# Side-chain replacements in a minibinder against a transposase zinc-ribbon domain-containing protein

The target was a transposase zinc-ribbon domain-containing protein from Reyranella soli.

Target sequence: MEQELNRRTREALAMFADEVSAHRYLERVLWPDGVRCPRCRSGSRVRKLNGASTRAGTYKCYGCRKMFSLLHGTVMSSSHVPAHKWLQAIYLTDGGTRPMRPYHLHRILDVSFKTASSMMRRICEE

Starting binder sequence: MKLKDLVNPPEHKEMLKLIVSGEFTKEQVKKYAPFFEGYSSEEIMSVLKNKLEANGYDDVDDETIEAFTKMLKEQ

Computed backbone of the complex, before any changes:
Amino acid sequence: MEQELNRRTREALAMFADEVSAHRYLERVLWPDGVRCPRCRSGSRVRKLNGASTRAGTYKCYGCRKMFSLLHGTVMSSSHVPAHKWLQAIYLTDGGTRPMRPYHLHRILDVSFKTASSMMRRICEE
Amino acid sequence: MKLKDLVNPPEHKEMLKLIVSGEFTKEQVKKYAPFFEGYSSEEIMSVLKNKLEANGYDDVDDETIEAFTKMLKEQ
Repeated sequence: MEQELNRRTREALAMFADEVSAHRYLERVLWPDGVRCPRCRSGSRVRKLNGASTRAGTYKCYGCRKMFSLLHGTVMSSSHVPAHKWLQAIYLTDGGTRPMRPYHLHRILDVSFKTASSMMRRICEE
Repeated sequence: MKLKDLVNPPEHKEMLKLIVSGEFTKEQVKKYAPFFEGYSSEEIMSVLKNKLEANGYDDVDDETIEAFTKMLKEQ
């Protein structure tokens, strides 16, 4: 159990190491055919925003003239926890032979026990 | 889409079955390469081993996983 947890932890941290890696990965999962505006569903009039004051994973639809997030419609869009930590939590919670516990998760992710518990509850509520 | 599908998209389940078959071509592997862009061969092998175990495929040998990983990196 402890050896399996250590291995899976290293994998989660490597696969979802930072916000850039997490957003690149999520673009492939959420938009396999390319980005689309969630309002008008345009793909051709959408541009990724890269300004210094712009959060990562932010896009603008020039058809609707509204911004939207890669994380739109996910629990991650309203969370103070970064996307890469959410992906790590999902990886660790859903993949093992034993249930992840909030005590271990909060230490792995460096978030409060309350935050880890809340994240696990949200992941399980499918 | 369920939250767990963010980490285990349906394409990854297809990929694991292809690995388990032991018979795969570069064209077949090309479909999965975008999910691993930016990762080292060691990282890819570790992730593939974990996914295989989580889905009950404990008996796939390392040579098969290495061959698949090499084809992923060659894309």

All structures and changes in binding described here were computed, and none was measured.

Mutant 1. With p.Pro9Val + p.Glu53Met, predicted binding went down. In the parent sequence, binder Pro9 lay in a loop against target Val29, and binder Glu53, in helix 4, formed a salt bridge with target Arg7. The mutant could not be placed reliably on the target. Losing either the rigid proline ring or the charge pair may have been responsible, and the parent sequence was retained.

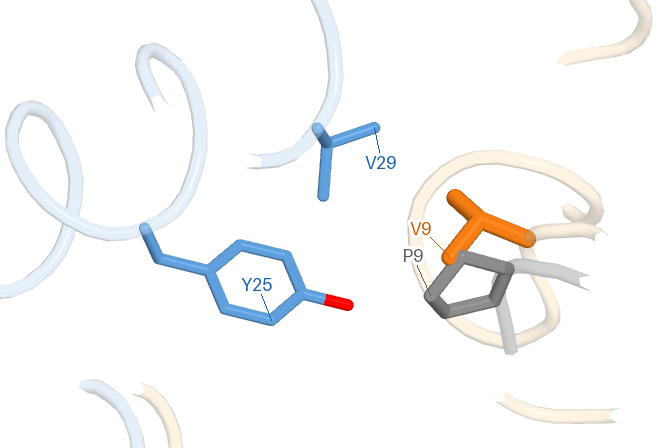
The p.Pro9Val site, with the old side chain in gray, the new one in orange, and target Tyr25 and Val29 in blue. In every panel, a dashed line is a polar contact in that particular model; the text counts only contacts that most of the models share.

Mutant 2. The p.Lys4Arg form of the binder was predicted to grip the target about as tightly as the parent sequence. Binder Lys4, in helix 1, already rested against target Asp94. Arginine preserved that contact and added a salt bridge, but perhaps the attraction only repaid the cost of removing water from the charged groups. The replacement was not kept.

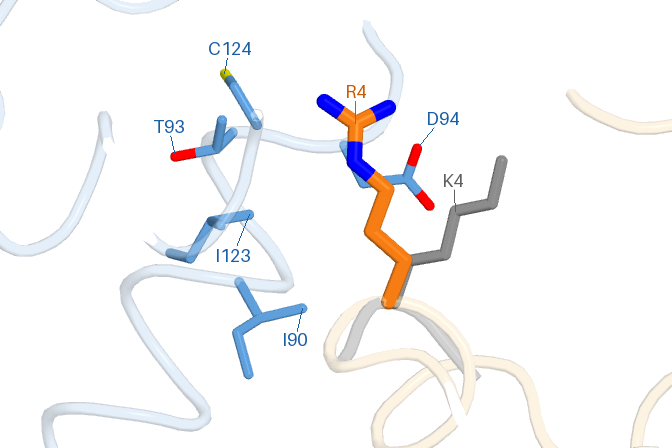
The p.Lys4Arg site with target Ile90, Thr93, Asp94, Ile123 and Cys124.

Mutant 3. For p.Lys2Glu + p.Pro9Thr + p.Tyr39Gln, the prediction read as a probable loss in affinity. These binder loop residues had touched target Glu126, Val29 and Met15, respectively, and the tyrosine had also hydrogen-bonded to the Met15 backbone. No dependable bound arrangement emerged. Removal of binder Pro9 was shared with mutant 1, which cast suspicion on it without isolating it. All three replacements were dropped.

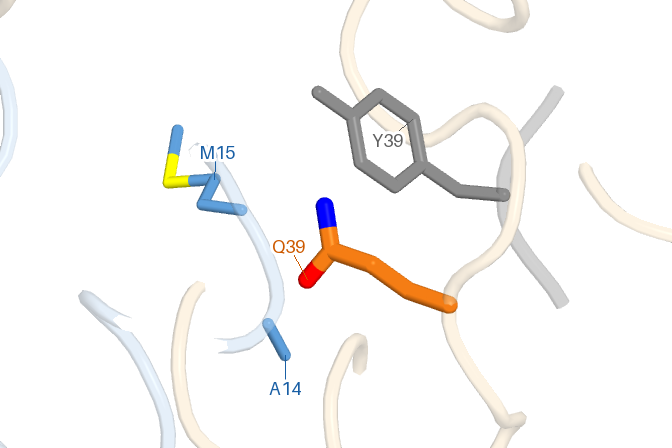
The p.Tyr39Gln site beside target Ala14 and Met15.

Mutant 4. With p.Lys2Glu alone, computed binding stayed about level. Binder residue 2 gave up its contact with target Glu126, as might be expected of two acidic groups. Binder Phe35 gained a contact with target Tyr25, while binder Leu6 lost one with target Leu26. The lysine seemed dispensable, suggesting that the decline in mutant 3 involved position 9, position 39 or both. The parent sequence stood.

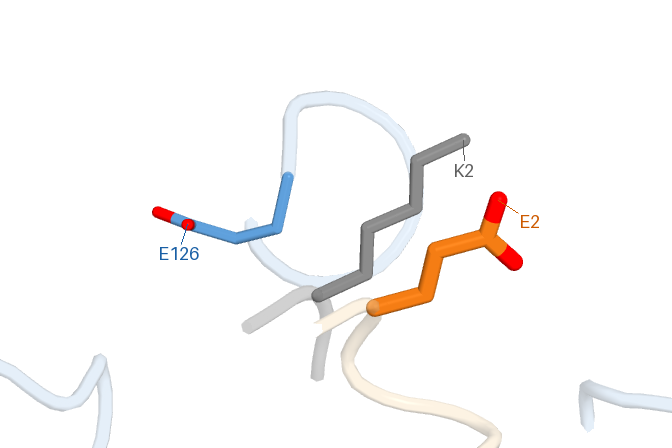
The p.Lys2Glu site with target Glu126.

Mutant 5. The p.Leu6Lys form was predicted to grip the target less tightly. Binder Leu6, in helix 1, had nestled against target Leu26 and Leu30 while its backbone hydrogen-bonded to target Tyr25. With lysine, the binder's position became uncertain. The likely cause was the cost of burying a charge among hydrocarbon side chains, and leucine was retained.

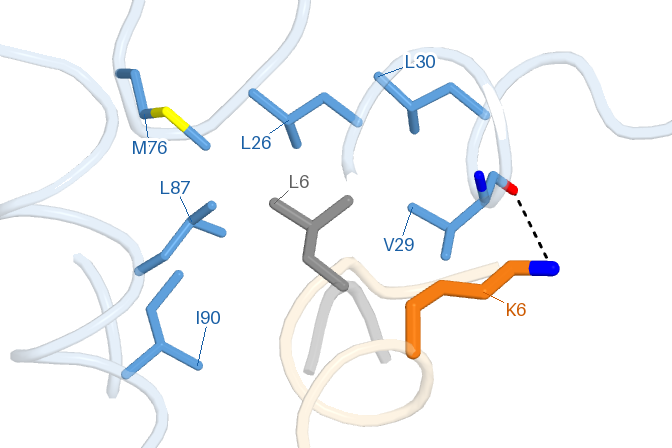
The p.Leu6Lys site among target Leu26, Val29, Leu30, Met76, Leu87 and Ile90.

Mutant 6. The computed verdict on p.Val7Phe + p.His12Met was a probable large loss in affinity. Binder Val7, in helix 1, had fitted against target Phe16, Ile90 and Tyr91, whereas binder His12, in helix 2, only grazed target Tyr25. No trustworthy complex was obtained. A phenyl ring may have been too large for the space valine occupied, although a role for the methionine could not be excluded. Neither was kept.

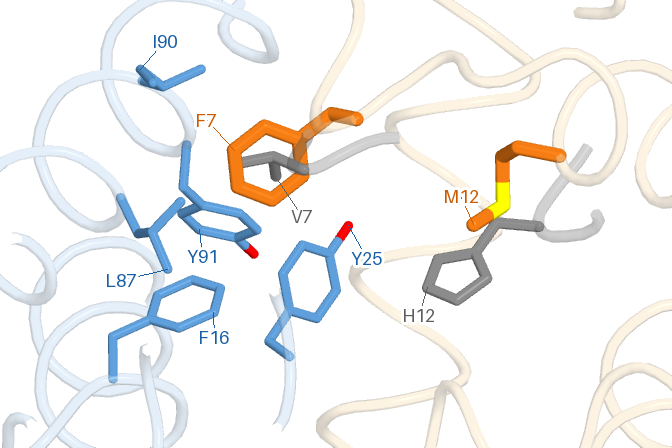
The p.Val7Phe + p.His12Met sites with target Phe16, Tyr25, Leu87, Ile90 and Tyr91.

Mutant 7. With p.Leu6Phe + p.Glu37Val, predicted binding hardly moved. Binder Phe6 preserved the leucine's contacts and reached on to target Thr74 and Met76, while binder loop residue 37 lost its salbridge with target Arg28. Among other shifts, binder Val7 parted from target Phe16. Gains and losses may have cancelled, or each may have mattered little. The parent sequence was unchanged.

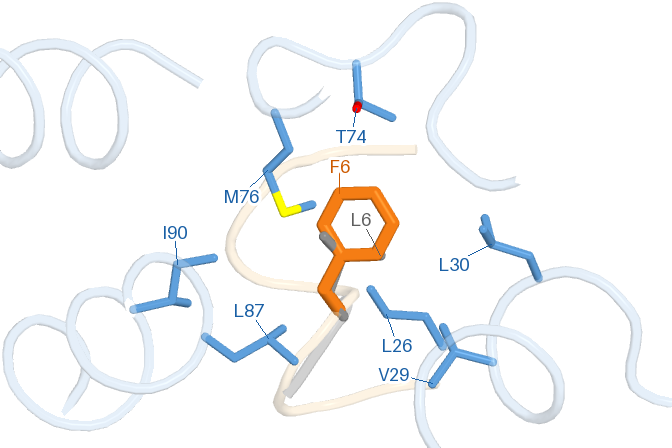
The p.Leu6Phe site with target residues including Leu26, Leu30, Thr74 and Met76.

Mutant 8. The p.Tyr39Leu + p.Asn50Asp + p.Ala54Lys form was predicted to grip the target far more tightly. Binder Leu39 gave up the tyrosine's hydrogen bond but lay against target Glu11 and Ala14 as well as Met15. In helix 4, binder Asp50 exchanged a hydrogen bond to target Tyr91 for a salt bridge with target Arg7, though it sat near the like charge of target Glu11. Binder Lys54, where alanine had made no lasting contact, reached target Asp94 through a salt bridge and a hydrogen bond to its backbone. Binder Glu37 also paired with target Arg24. Broader nonpolar contact and new charge pairs plausibly contributed, but no single replacement could be credited. This mutant became the parent sequence.

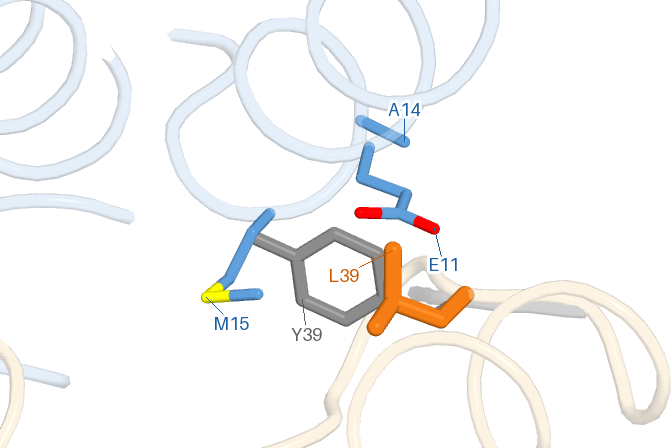
The p.Tyr39Leu site with target Glu11, Ala14 and Met15, the old binder superimposed on the new pose.

Mutant 9. With p.Asp50Tyr, predicted binding went up. Binder residue 50 surrendered its salbridge with target Arg7, lay instead against target Arg8 and hydrogen-bonded to the backbone of target Asp94. Binder Val47 also regained contact with target Met15. Tyrosine probably suited the site because it removed the repulsion from target Glu11 and offered a broad ring with a polar tip. It was carried into the parent sequence.

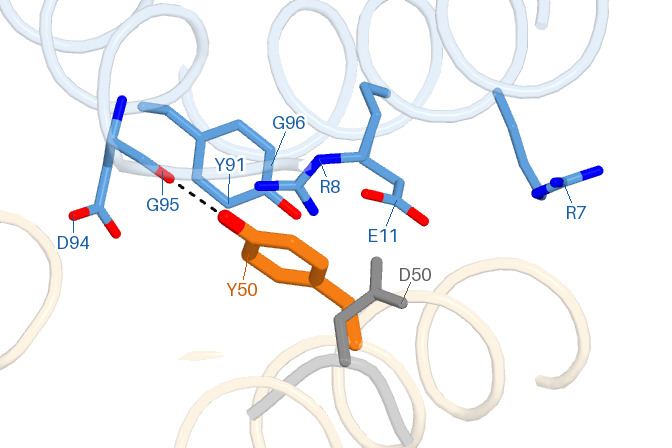
The p.Asp50Tyr site with target residues including Arg7, Arg8, Glu11 and Asp94.

Mutant 10. For p.Leu3Glu + p.Phe35Gln, the prediction pointed to a probable steep loss in affinity. Binder Leu3, in helix 1, had touched target Val75 and Ile123; glutamate brought a charge beside target Val75 and Ile90. Binder Phe35, in helix 3, had spanned target Tyr25, Arg28 and Val29, of which glutamine held only Tyr25. Both replacements put polar groups on largely nonpolar surface, so either could have been costly. Both were discarded.

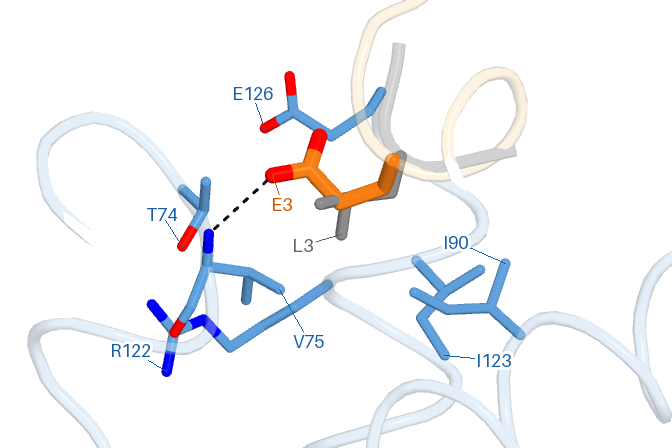
The p.Leu3Glu site with target residues including Val75, Ile90, Ile123 and Glu126.

Mutant 11. The p.Leu3Tyr + p.Leu6Met + p.Leu39Gly form was modelled as gripping about as tightly as the parent sequence. Binder Tyr3 added target Ile90 to the leucine's contacts, and binder Met6 shifted from target Leu26 and Leu87 to Thr74 and Met76. Binder Gly39 scarcely reached target Ala14 and Met15, but binder Glu43 and Phe36, respectively, took up contact with them. These neighbours may have compensated for the missing side chain. Nothing was carried forward.

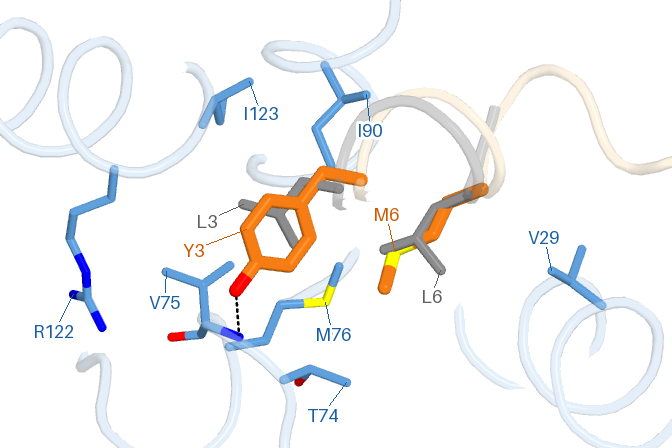
The p.Leu3Tyr + p.Leu6Met sites with target residues including Thr74, Val75, Met76, Ile90 and Ile123.

Mutant 12. With p.Leu39Tyr + p.Glu43Phe + p.Tyr50Asn, computed binding fell sharply. Binder Tyr39 recovered its hydrogen bond to target Met15 but left target Ala14. Binder Phe43, in helix 4, covered target Glu11, Ala14 and Met15, where glutamate had made only glancing contact. Binder Asn50 hydrogen-bonded to target Arg8 but lacked the tyrosine's bond to target Asp94. In light of mutant 9, losing that tyrosine was a plausible contributor, though the effects could not be separated. The parent sequence was retained.

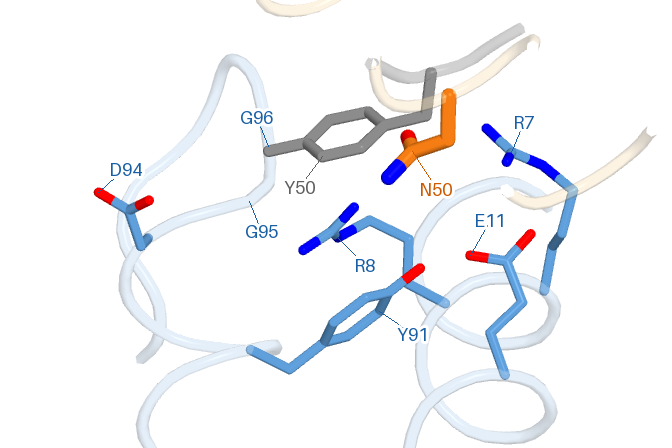
The p.Tyr50Asn site with target residues including Arg8, Glu11, Tyr91 and Asp94.

Mutant 13. The computed reading of p.Lys51Arg was a probable large loss in affinity. Binder Lys51, in helix 4, had no persistent partner, and arginine merely brushed target Tyr91 and Asp94. Binder Val7 and Glu37 lost contact with target Asp94 and Arg24, respectively. These small changes did not explain so large an effect. Lysine was retained.

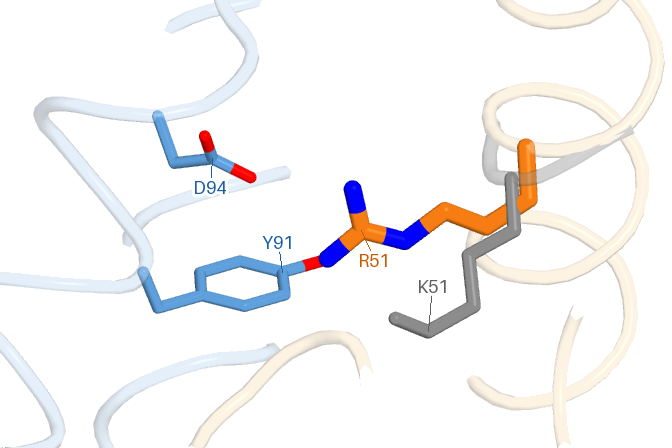
The p.Lys51Arg site with target Tyr91 and Asp94.

Mutant 14. The p.Leu3Ile + p.Glu43Ile form was predicted to grip the target more tightly. Binder Ile3 held target Val75 and Ile123 and added Ile90 and Glu126. Binder Ile43 settled against target Arg10 and Ala14, which glutamate had only skimmed. The branched nonpolar side chains apparently outweighed losses elsewhere, including the contact of binder Leu6 with target Leu87, though their individual shares were unknown. Both entered the parent sequence.

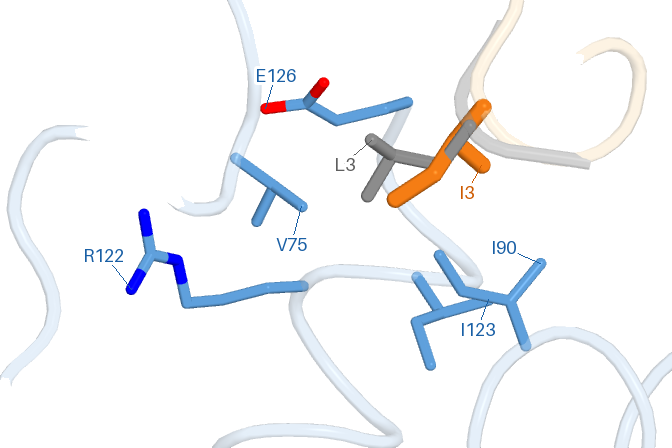
The p.Leu3Ile site with target Val75, Ile90, Arg122, Ile123 and Glu126.

Mutant 15. For p.Val7Thr + p.Lys54His, the prediction suggested probably no real difference in affinity. Binder Thr7, close to valine in shape, stayed against target Phe16, Ile90 and Tyr91 but no longer touched Asp94. Binder His54 met target Gly95 in place of the lysine's salt bridge to Asp94. That charge pair therefore seemed inessential in this setting. Neither replacement was adopted.

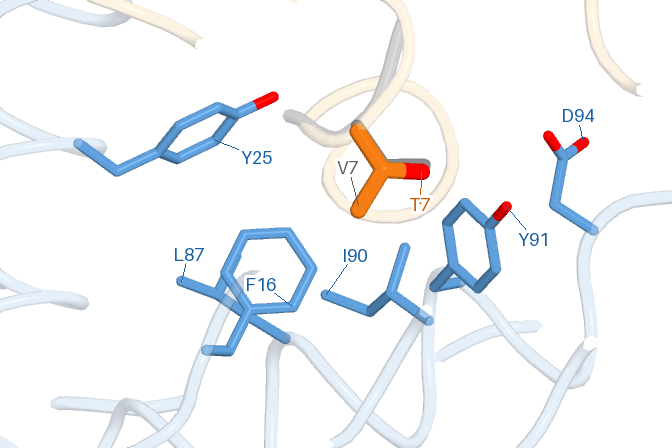
The p.Val7Thr site with target residues including Phe16, Ile90, Tyr91 and Asp94.

Mutant 16. With p.Pro9Lys + p.Tyr50Phe, predicted binding declined. Binder Lys9 kept only a trace of the proline's contact with target Val29. Binder Phe50 lay against target Arg8, Gly95 and Gly96 but had no hydroxyl to bond to the target's Asp94 backbone. Either the missing hydrogen bond or a loosened loop could have accounted for the decline, and the parent sequence stood.

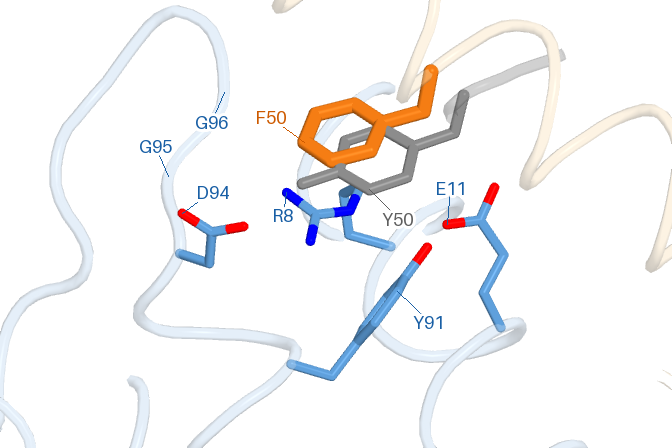
The p.Tyr50Phe site with target residues including Arg8, Asp94, Gly95 and Gly96.

Mutant 17. The p.Glu11Arg + p.Glu37Gly form was expected to grip about as tightly as the parent sequence. In helix 2, the binder's Glu11 had only grazed target Pro32, and arginine formed a salt bridge with target Asp33. Binder Gly37 lost the glutamate's faint contacts with target Arg24 and Arg28. Both positions appeared peripheral, where water would weaken charge interactions, and neither replacement was kept.

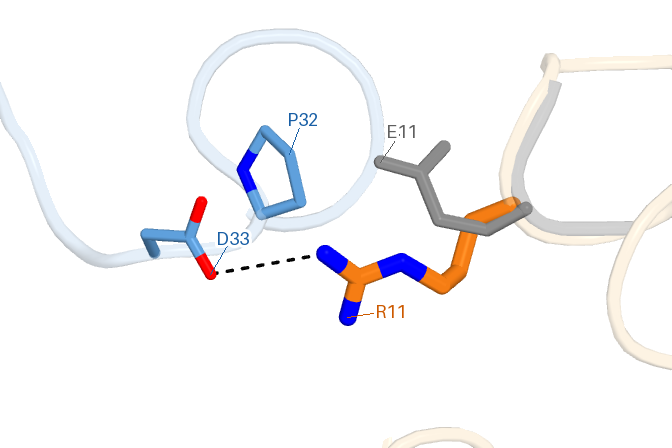
The binder's p.Glu11Arg site with target Pro32 and Asp33.

The best design overall was mutant 14, which differed from the start by p.Leu3Ile + p.Tyr39Leu + p.Glu43Ile + p.Asn50Tyr + p.Ala54Lys. Its predicted binding was far better than that of the starting binder, and its interface was modelled with confidence.

Final binder sequence: MKIKDLVNPPEHKEMLKLIVSGEFTKEQVKKYAPFFEGLSSEIIMSVLKYKLEKNGYDDVDDETIEAFTKMLKEQ

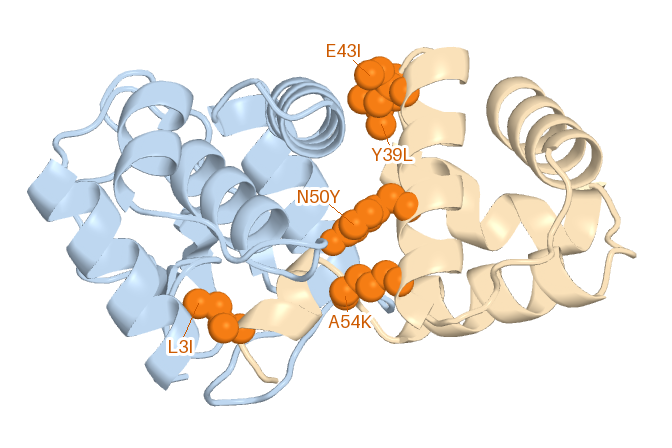
The whole final complex, with the target in pale blue, the binder in pale orange and the side chains that differ from the start as orange spheres.

The predictions favored a largely nonpolar face on binder helix 1. This meant isoleucine at position 3 against target Val75, Ile90 and Ile123, leucine or another hydrophobic residue at 6, and a small branched side chain at 7 against target Phe16, Ile90 and Tyr91. They also favored keeping binder Pro9 and Phe35 beside target Val29, although neither was replaced alone.

Along binder helix 4 and the loop before it, the favored set was Leu39 and Ile43 around target Ala14, Tyr50 with its ring on target Arg8 and a hydrogen bond to the target's Asp94 backbone, and Lys54 beside the same aspartate. Only the tyrosine's benefit was isolated, and binder positions 39 and 54 tolerated some change.

The predictions argued against lysine at binder position 6 and arginine at 51. On the weaker evidence of combined replacements, they also disfavored a charge at 3, a bulky ring at 7, loss of proline at 9, a polar residue at 35 and loss of tyrosine at 50. Extra salt bridges from binder positions 4 and 11 brought no evident gain in predicted binding.